# Fitting a two-helix minibinder to a BMC domain

A tyrosine, with its broad aromatic ring and polar tip, sits on a helix in the binding site of this target, a BMC domain-containing protein from a Gemmatimonadota bacterium. Small nonpolar side chains lie beside it, and nearby strands and loops add polar groups.

The target sequence is: MPAAIGLIEVEGVAGIIIAADAAVKAAEVELLGWDSIGGFTTILFSGSISDVSAALSSGTEAARQVVEHVVAAPVTQPSEACIRFATNTVQRDAPVRSSALGLVETRGYAAHVYVDDEMAKTAAVDVVGVLTVHNRVVCSLVQGDVGAVREAIFRAQTRLETYPHLMSTSILPQPRPEVLQAFVRPSQGAGSV

The starting minibinder, 63 residues long, is: SEEVREFYKKIREMNEEFMNAMIALAWELFDQGYTLDETQEIVDKKVDEFNDAIDQMKRDFFS

Structure prediction before any mutation:
Amino acid sequence: MPAAIGLIEVEGVAGIIIAADAAVKAAEVELLGWDSIGGFTTILFSGSISDVSAALSSGTEAARQVVEHVVAAPVTQPSEACIRFATNTVQRDAPVRSSALGLVETRGYAAHVYVDDEMAKTAAVDVVGVLTVHNRVVCSLVQGDVGAVREAIFRAQTRLETYPHLMSTSILPQPRPEVLQAFVRPSQGAGSV
Amino acid sequence: SEEVREFYKKIREMNEEFMNAMIALAWELFDQGYTLDETQEIVDKKVDEFNDAIDQMKRDFFS
């Protein structure tokens, strides 16, 4: 039985993936799953009180590099809402590609498609997932060697330089396997929602 | 409960199908020569309609 559960909530999706990766890198915690409601995405993870505290701190710090809305708290009595988060649980048996992960988050599907086309044509990356929050925020996940992912992200930033619907770009050079198992479904394509 | 789990499984499947449809629609509109702004406006109207339908399904289920 875990001594503590941690919760981090951010606006959009990219920030929560970044928070999850930082959290599991910082302490011995188990990523339980994630879900999204009304433009916000939440992760849950479990461990000792001290591990959860360290994971909350590190995950929050990392997420704040890319989004302003970050809420973090320990969870002492899980409710039915926590059971609903099981809908996006970590698929620990899923094979993962050990490579860099790039995140491009846009407001709306049009900008998403536009930039995905550019990235796929100009860099040696694969679009390995598309995650949405309320069909308003769309996050593309791309994988490849870190150099290729950096090139893809640069192309996306350049293509959308003056377009107001680019929300964020981020690179995870060595994402943890459990983060990939939570957010990437290689054989299935598109993600949640 | 099992009933709630099945309901959210249905919602997730509907969302995935809708997402794929919107990606396909955006590509089709670009191929027809629509601008990024025009494409976004058309797709956003579809999103409004879909999200309203999902919200109504949730209200009906939990009433």
């Amino acid at each position: 039985m875990p001594a503590a559960i941690g919760l981090i909530e951010v606006e959009g999706v990219a920030g929560i993936i970044i928070a999850a990766d930082a959290a599991v890198k910082a302490a011995e915690v188990e990523l339980l799953g994630w879900d999204s409601i009304g433009g916000f995405t939440t992760i849950l993870f479990s461990g000792s009180i001290s591990d959860v505290s360290a994971a909350l701190s590190s995950g929050t710090e990392a997420a704040r590099q890319v989004v302003e809305h970050v809420v973090a708290a320990p969870v002492t009595q899980p409710s039915e809402a926590c059971i609903r988060f099981a809908t996006n649980t970590v698929q620990r048996d899923a094979p993962v590609r050990s490579s860099a992960l790039g995140l491009v988050e846009t407001r709306g599907y049009a900008a998403h498609v536009y930039v995905d086309d550019e990235m796929a044509k100009t860099a040696a990356v694969d679009v390995v997932g598309v995650l949405t929050v309320h069909n308003r925020v769309v996050c593309s996940l791309v994988q490849g060697d870190v150099g290729a992912v950096r090139e893809a992200i640069f192309r996306a930033q350049t293509r959308l330089e003056t377009y107001p619907h680019l929300m964020s770009t981020s690179i995870l050079p060595q994402p943890r396997p459990e983060v990939l198992q939570a957010f990437v479904r290689p054989s299935q394509g598109a993600g949640s929602v | 409960s099992e009933e709630v789990r099945e309901f959210y499984k249905k919602i997730r499947e509907m969302n995935e199908e809708f997402m794929n449809a919107m990606i396909a629609l955006a590509w089709e509109l670009f191929d027809q020569g629509y601008t990024l702004d025009e494409t976004q406006e058309i797709v956003d109207k579809k999103v409004d309609e879909f999200n309203d339908a999902i919200d109504q399904m949730k209200r009906d289920f939990f009433s």

That tyrosine is the target's Tyr109, and both binder helices meet it: helix 1 through Met19 and Met22, helix 2 through Val43 and Val47. The binder also covers the target's Ala110, Val113 and Tyr114 and makes polar contacts with its His134, Asn135 and Arg136.

All structures and binding outcomes here are computational estimates, and none has been measured. Each mutant is built from, and compared with, the current lead, meaning the best design so far.

## 1. Y8L

Y8L ranks higher than the starting design and becomes the current lead. The edit trades an aromatic side chain on binder helix 1 for a smaller aliphatic one. Neither makes a consistent target contact in this comparison, so the contacts do not explain the gain. Leucine's preference for helices may contribute.

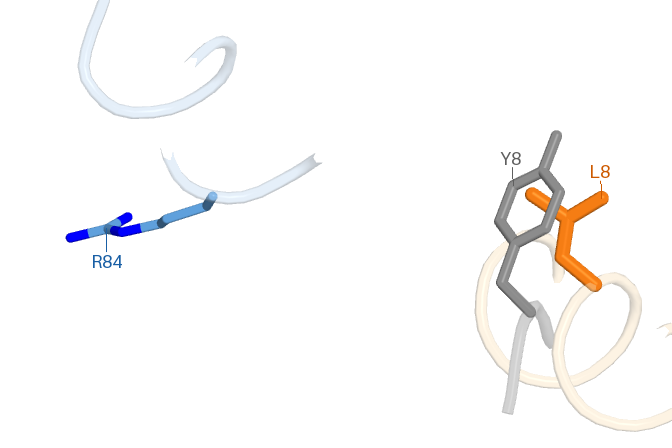
Y8L near target Arg84, with the old side chain in gray, the new one in orange and the target's residues in blue. The close-ups each come from a single predicted structure, whose polar contacts are dashed; the text goes by what most predictions agree on, which may be fewer bonds.

## 2. Q40M

Q40M outperforms the current lead in silico by a wide margin and is carried forward. On helix 2, binder Gln40 rests against target Ala110 and His165 and hydrogen-bonds to the backbone of target Arg107. Met40 gives up that bond but keeps the packing. The spot probably suits a nonpolar side chain: an amide must shed water to enter an interface, and a hydrogen bond does not always repay the cost.

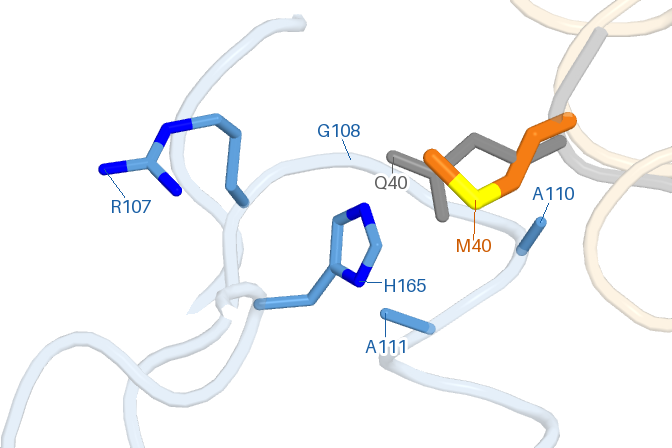
Q40M among target Arg107, Ala110 and His165.

## 3. M19K

With M19K the design ranks higher, and the edit stays. Binder Met19, on helix 1, lies against target Tyr109 and Thr132. Lys19 preserves those contacts and adds a hydrogen bond to the backbone of target Val130. The gain plausibly reflects lysine's dual character, with a hydrocarbon stem that packs much like methionine and an amino tip that can reach a carbonyl.

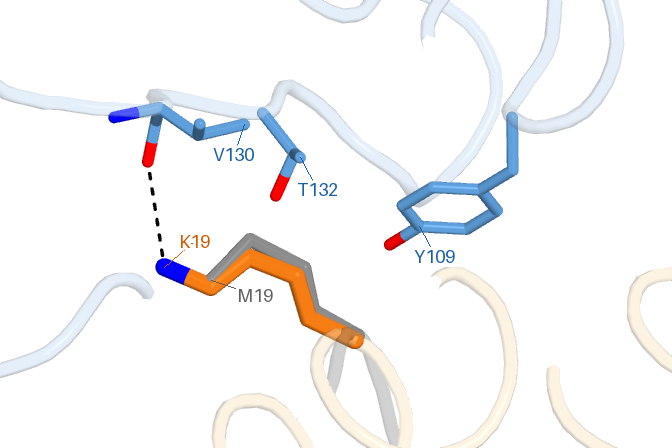
M19K beside target Tyr109, Val130 and Thr132.

## 4. K9Q

K9Q ranks about level with the current lead and is not kept. Binder Lys9, on helix 1, has no regular target partner, and Gln9 only grazes target Gly189. Elsewhere, binder Asn15 gains a hydrogen bond to target Asn135, which shows that an extra bond in a model need not improve predicted binding.

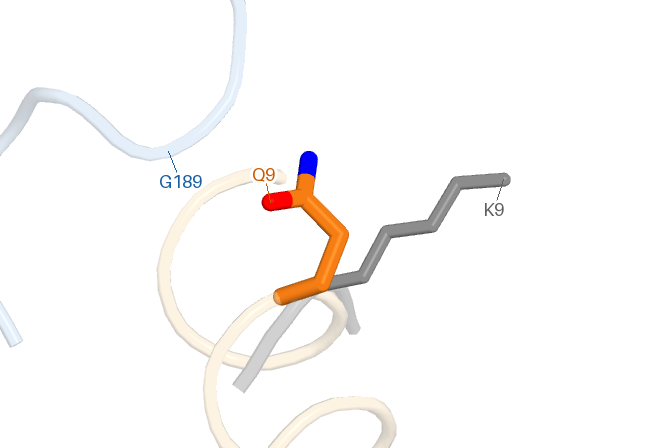
K9Q near target Gly189.

## 5. R5M, L8W, K10R and W27K

Together, R5M, L8W, K10R and W27K leave the ranking essentially unchanged, so the current lead stands. All four lie on helix 1. Binder Met5 removes a positive charge near target Arg84 and meets target Thr87. Binder Leu8 touches target Val193 in the current lead's model, a contact Trp8 loses, while position 10 stays off the target. Binder Lys27 retains tryptophan's contact with target Val113 but not with Asp117. Gains and losses may cancel, or each edit may matter little.

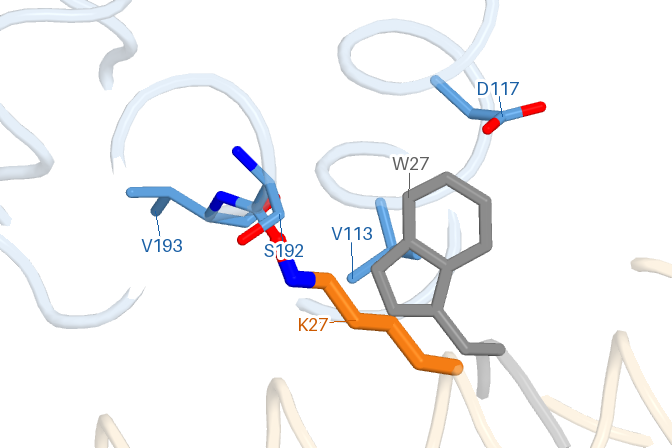
W27K, with target Val113, Asp117, Ser192 and Val193 drawn.

## 6. A24G

A24G makes no appreciable difference to the ranking and is set aside. Neither alanine nor glycine at this helix 1 position engages the target. Glycine usually destabilizes a helix, but no such cost is evident in this prediction.

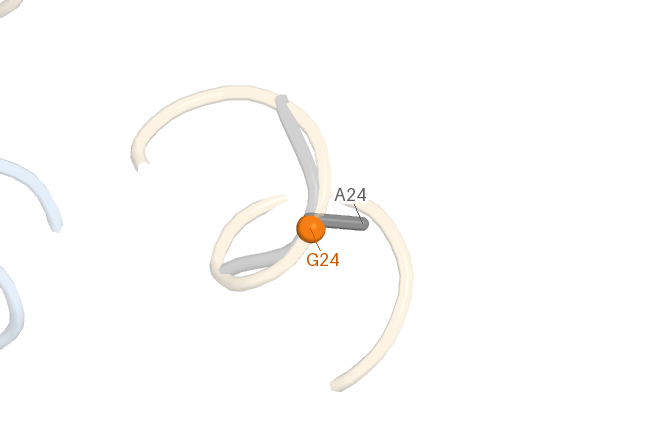
A24G, with no target residue close enough to draw.

## 7. R12Q, A26K, W27M and F50V

The mutant carrying R12Q, A26K, W27M and F50V ranks far lower and is discarded. In the current lead, helix 1 places Arg12 against target Val193, Ala26 against target Val113, and Trp27 against target Val113 and Asp117. Binder Phe50, on helix 2, brushes target Asn135.

The mutant cannot be placed reliably on the target, so there are no new contacts to read. A long, charged lysine may fit poorly where alanine sat, or losing phenylalanine may loosen the binder's own packing, but no single edit can be blamed.

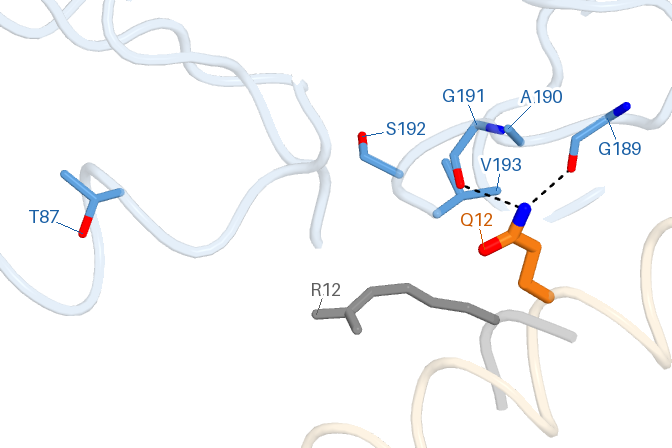
R12Q, with target Thr87 and the stretch from Gly189 to Val193.

## 8. F18L

F18L performs on a par with the current lead in silico and is not adopted. Binder Phe18, on helix 1, rests against target Asn135, and Leu18 does the same. The hydrogen bond from binder Asn15 to that asparagine also appears. An aromatic ring seems unnecessary here if another sizeable nonpolar group takes its place.

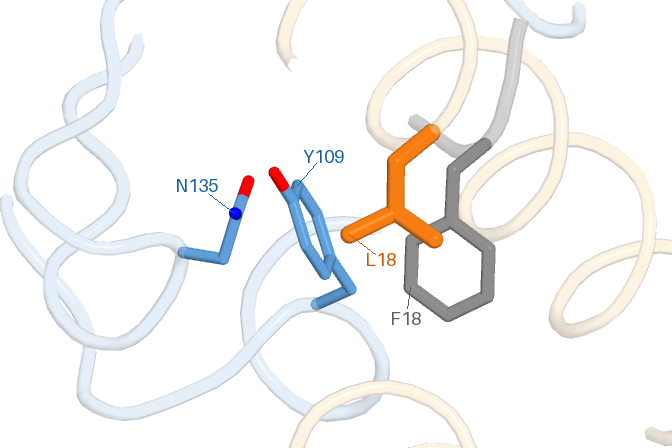
F18L beside target Tyr109 and Asn135.

## 9. F18Q

F18Q underperforms badly in silico, and Phe18 remains. Binder Gln18 makes only glancing contact with target Asn135, and binder Val47 loses its packing against target Arg136. Binder Asn15 again bonds to target Asn135, without rescuing the design. Since leucine is tolerated and glutamine is not, position 18 appears to need nonpolar bulk, perhaps partly to support helix 2.

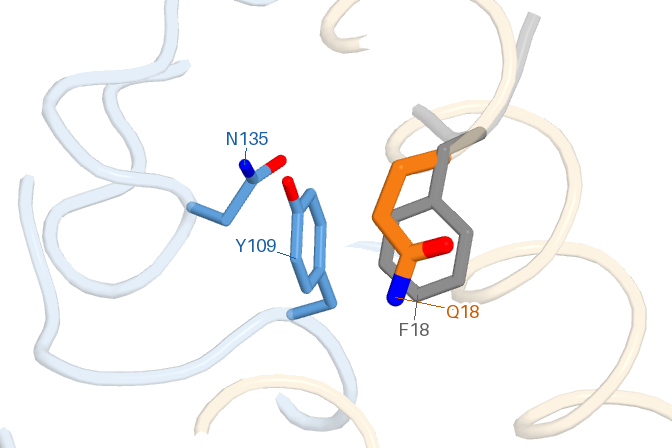
F18Q beside target Tyr109 and Asn135.

## 10. M22G, W27R, F30L and D44E

Combining M22G, W27R, F30L and D44E sends the design far lower in the ranking, and none is retained. On helix 1, Gly22 loses methionine's contact with target Tyr109. Binder Leu30 still meets target Val113 and Tyr114 but, unlike phenylalanine, misses Ala110. Binder Ile23 also slips off target Val113.

Meanwhile, binder Arg27 stays against Val113 and turns a packing contact with target Asp117 into a salt bridge. On helix 2, Glu44 pairs with target Arg107, whereas Asp44 only skimmed target Arg136. The new charge pairs apparently cannot offset the lost packing, although the edits' separate effects are unknown.

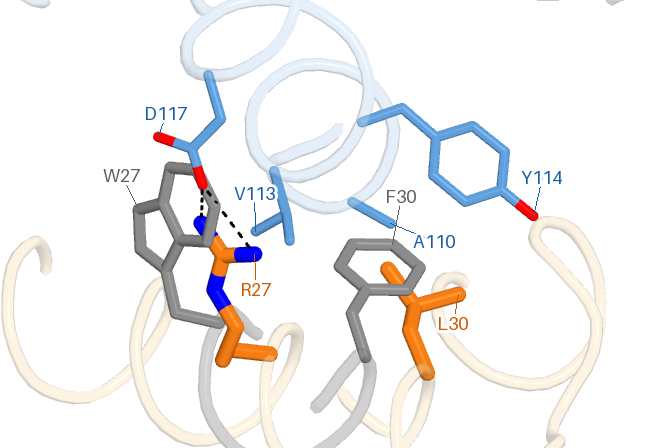
F30L and W27R with target Ala110, Val113, Tyr114 and Asp117.

## 11. F18L, F30S, D37E and D55E

The set F18L, F30S, D37E and D55E ranks far lower and is dropped. Binder Leu18 keeps the contact with target Asn135. Where binder Phe30 covered target Ala110, Val113 and Tyr114, the small, polar Ser30 reaches only Tyr114. On helix 2, D37E loses a faint contact with target Tyr163, and D55E gains one with target His134.

The changes spread: binder Ile23 leaves target Val113, and binder Met40 leaves target Ala110 and His165. New hydrogen bonds link binder Asn15 to target Asn135, and the backbones of binder Tyr34 and Thr35 to target Tyr114. F18L alone is neutral and the acidic residues are peripheral, so F30S is a reasonable suspect, though it is not tested alone.

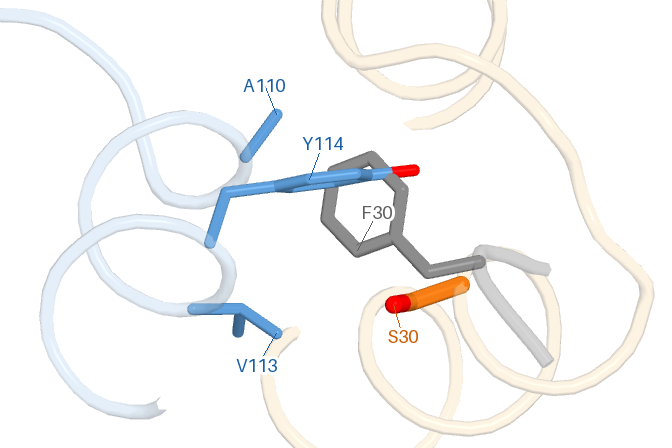
F30S facing target Ala110, Val113 and Tyr114.

## 12. V47A

V47A underperforms the current lead in silico by a large margin, so valine stays. From helix 2, binder Val47 fits against target Tyr109, Asn135 and Arg136. Ala47 manages only a light touch on Asn135. Removing two methyl groups probably leaves a gap where the target's central tyrosine meets its polar neighbors. With just one edit, the loss can be assigned to this position.

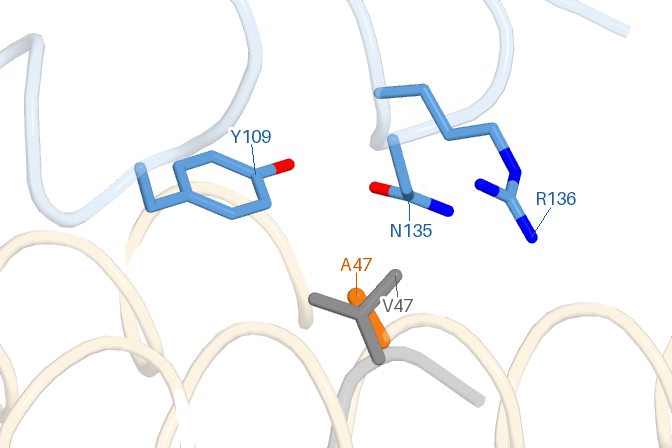
V47A among target Tyr109, Asn135 and Arg136.

## 13. T39M

The ranking holds about steady with T39M, which is not carried forward. Binder Thr39, on helix 2, contacts target Ala110, and the longer Met39 reaches Val113 as well. Helix 1 contacts rearrange: Ile23 exchanges target His112 and Val113 for Val130, Ala26 gains target Tyr109, and Arg12 trades target Val193 for a hydrogen bond to target Thr87. The added bulk seems to redistribute the packing without improving it.

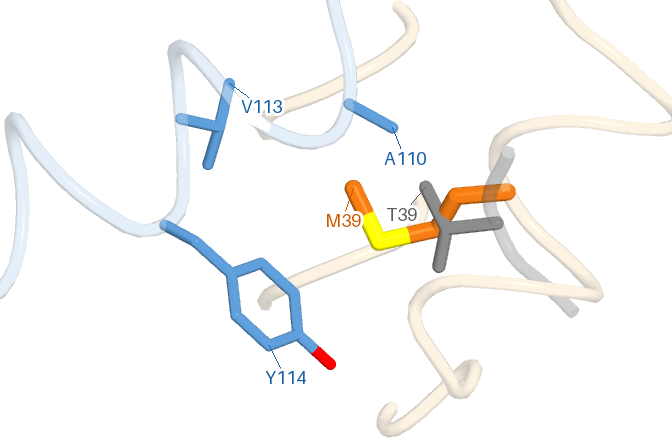
T39M near target Ala110, Val113 and Tyr114.

## 14. I23V

I23V ranks lower, and the current lead is unchanged. Binder Ile23, on helix 1, spans target Tyr109, His112 and Val113, while Val23 reaches only Val113. Both side chains are branched and nonpolar, so the likely difference is length: isoleucine's extra carbon extends it toward the target's rings.

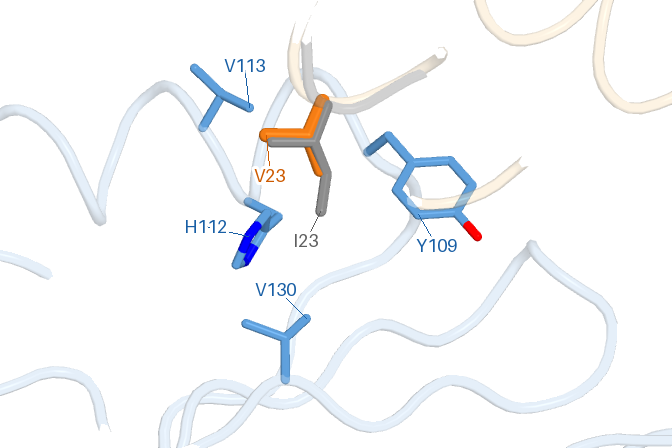
I23V with target Tyr109, His112, Val113 and Val130.

## 15. W27K, E38Q, M40I and R59E

A mutant with W27K, E38Q, M40I and R59E outperforms the current lead in silico and replaces it. On helix 1, Lys27 keeps tryptophan's contact with target Val113 and loses the one with Asp117. On helix 2, Ile40 sits against target Ala110 and His165 as methionine did, and positions 38 and 59 have no lasting target contact before or after. Binder Asn15 gains its hydrogen bond to target Asn135.

These contacts do not clearly explain the gain, since that bond also appears in mutants that fail to improve. A less flexible side chain at position 40 or the altered surface charges might help, but the credit belongs to the group.

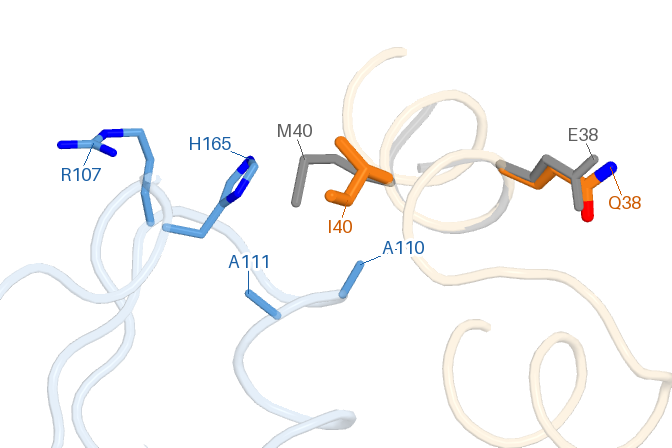
M40I and E38Q, with target Arg107, Ala110, Ala111 and His165 drawn.

## 16. A26S

A26S roughly ties with the current lead and is left out. Binder Ala26 and Ser26 both lie against target Val113 from helix 1. Serine is presumably small enough to fit the same space, and its hydroxyl finds no new target partner.

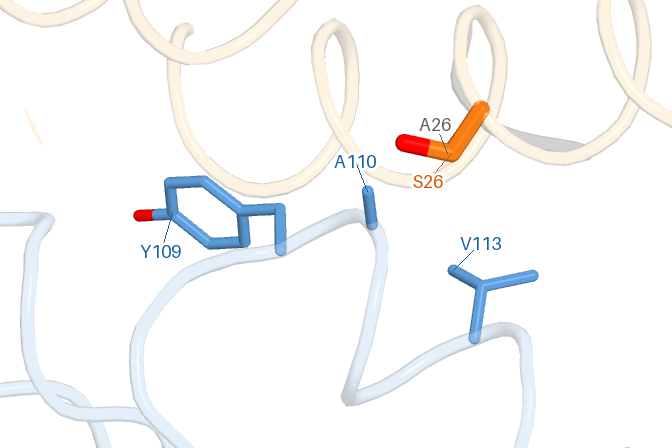
A26S near target Tyr109, Ala110 and Val113.

## 17. K19H

After K19H the design ranks about the same, so Lys19 is retained. Binder His19 keeps the contact with target Tyr109 but swaps lysine's other interactions, packing against target Val130 and hydrogen-bonding to Thr132. It also reaches target Gly189. This helix 1 position seems to accept different ways of combining packing with a hydrogen bond.

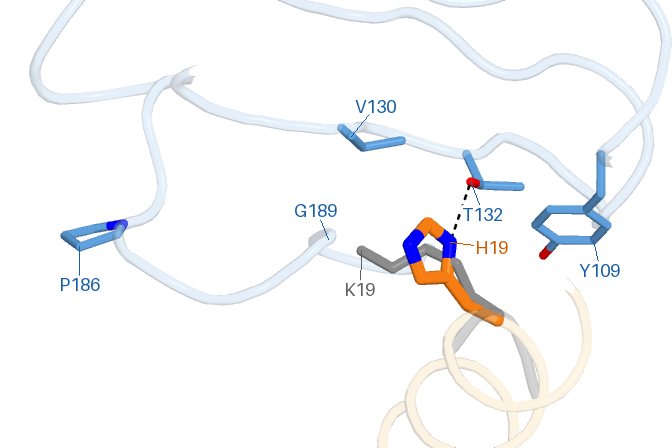
K19H among target Tyr109, Val130, Thr132 and Gly189.

## 18. N15D, E16L, K19S and L36E

With N15D, E16L, K19S and L36E, the mutant ranks far lower and is rejected. In the current lead's helix 1, Asn15 hydrogen-bonds to target Asn135 and the backbone of Ser192, Glu16 grazes target Gln188 and Ala190, and Lys19 engages target Tyr109, Val130 and Thr132. On helix 2, Leu36 nestles among target Ala110, Tyr114 and Tyr163.

No dependable bound arrangement emerges for the mutant, so its contacts are unknown. Placing glutamate in a largely nonpolar patch could be costly, as could shortening Lys19 or removing the hydrogen-bond donor of Asn15. These possibilities cannot be separated.

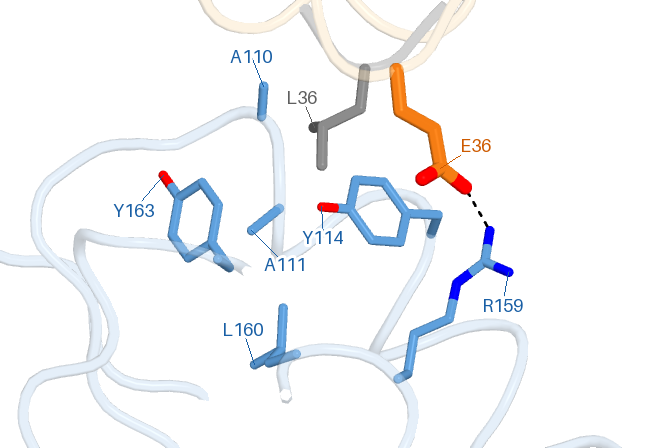
L36E with target Ala110, Tyr114, Leu160 and Tyr163.

## The resulting design

The best design overall is mutant 15, which ranks far higher than the start and has a confidently predicted interface. Its net edits are Y8L, M19K, W27K, E38Q, Q40I (by way of methionine) and R59E.

Its sequence is: SEEVREFLKKIREMNEEFKNAMIALAKELFDQGYTLDQTIEIVDKKVDEFNDAIDQMKEDFFS

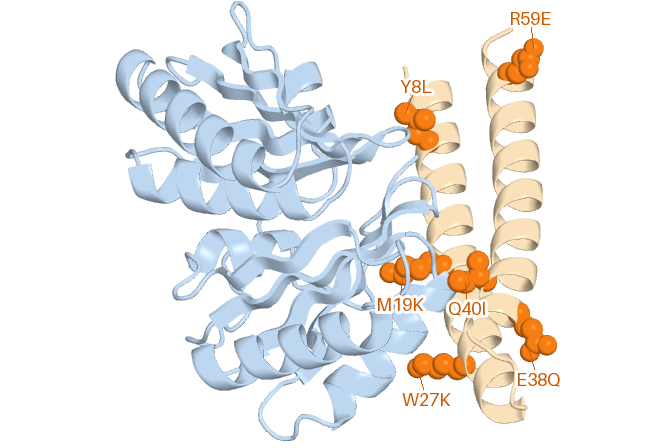
The whole final complex, with the target in pale blue, the binder in pale orange and side chains that differ from the start as orange spheres.

## What this target wants from a binder

The predictions favor continuous nonpolar packing around target Tyr109 and along its helix. Single edits give the clearest guidance. Binder position 47 prefers valine to alanine, position 23 benefits from isoleucine's reach, and position 18 wants a large hydrophobe such as phenylalanine or leucine. Position 40, facing target Ala110 and His165, does well with methionine or isoleucine. Binder Met22, Phe30 and Leu36 also look worth preserving, although that evidence comes from combined edits.

At binder position 19, the predictions favor a side chain that both packs and hydrogen-bonds, such as lysine or histidine. The final model also has binder Asn15 and Asn51 bonded to target Asn135, with salt bridges from binder Asp48 to target Arg136 and from binder Arg12 to target Asp35, though their individual worth is untested. Binder positions 9, 24 and 39 tolerate the edits tried, position 26 accepts a small alanine or serine, and position 27 does not require tryptophan.

Avoid shrinking the central hydrophobes or making position 18 polar, and be wary of charges at positions 26 and 36. In these predictions, added salt bridges and hydrogen bonds do not rescue a binder that has lost much of its packing.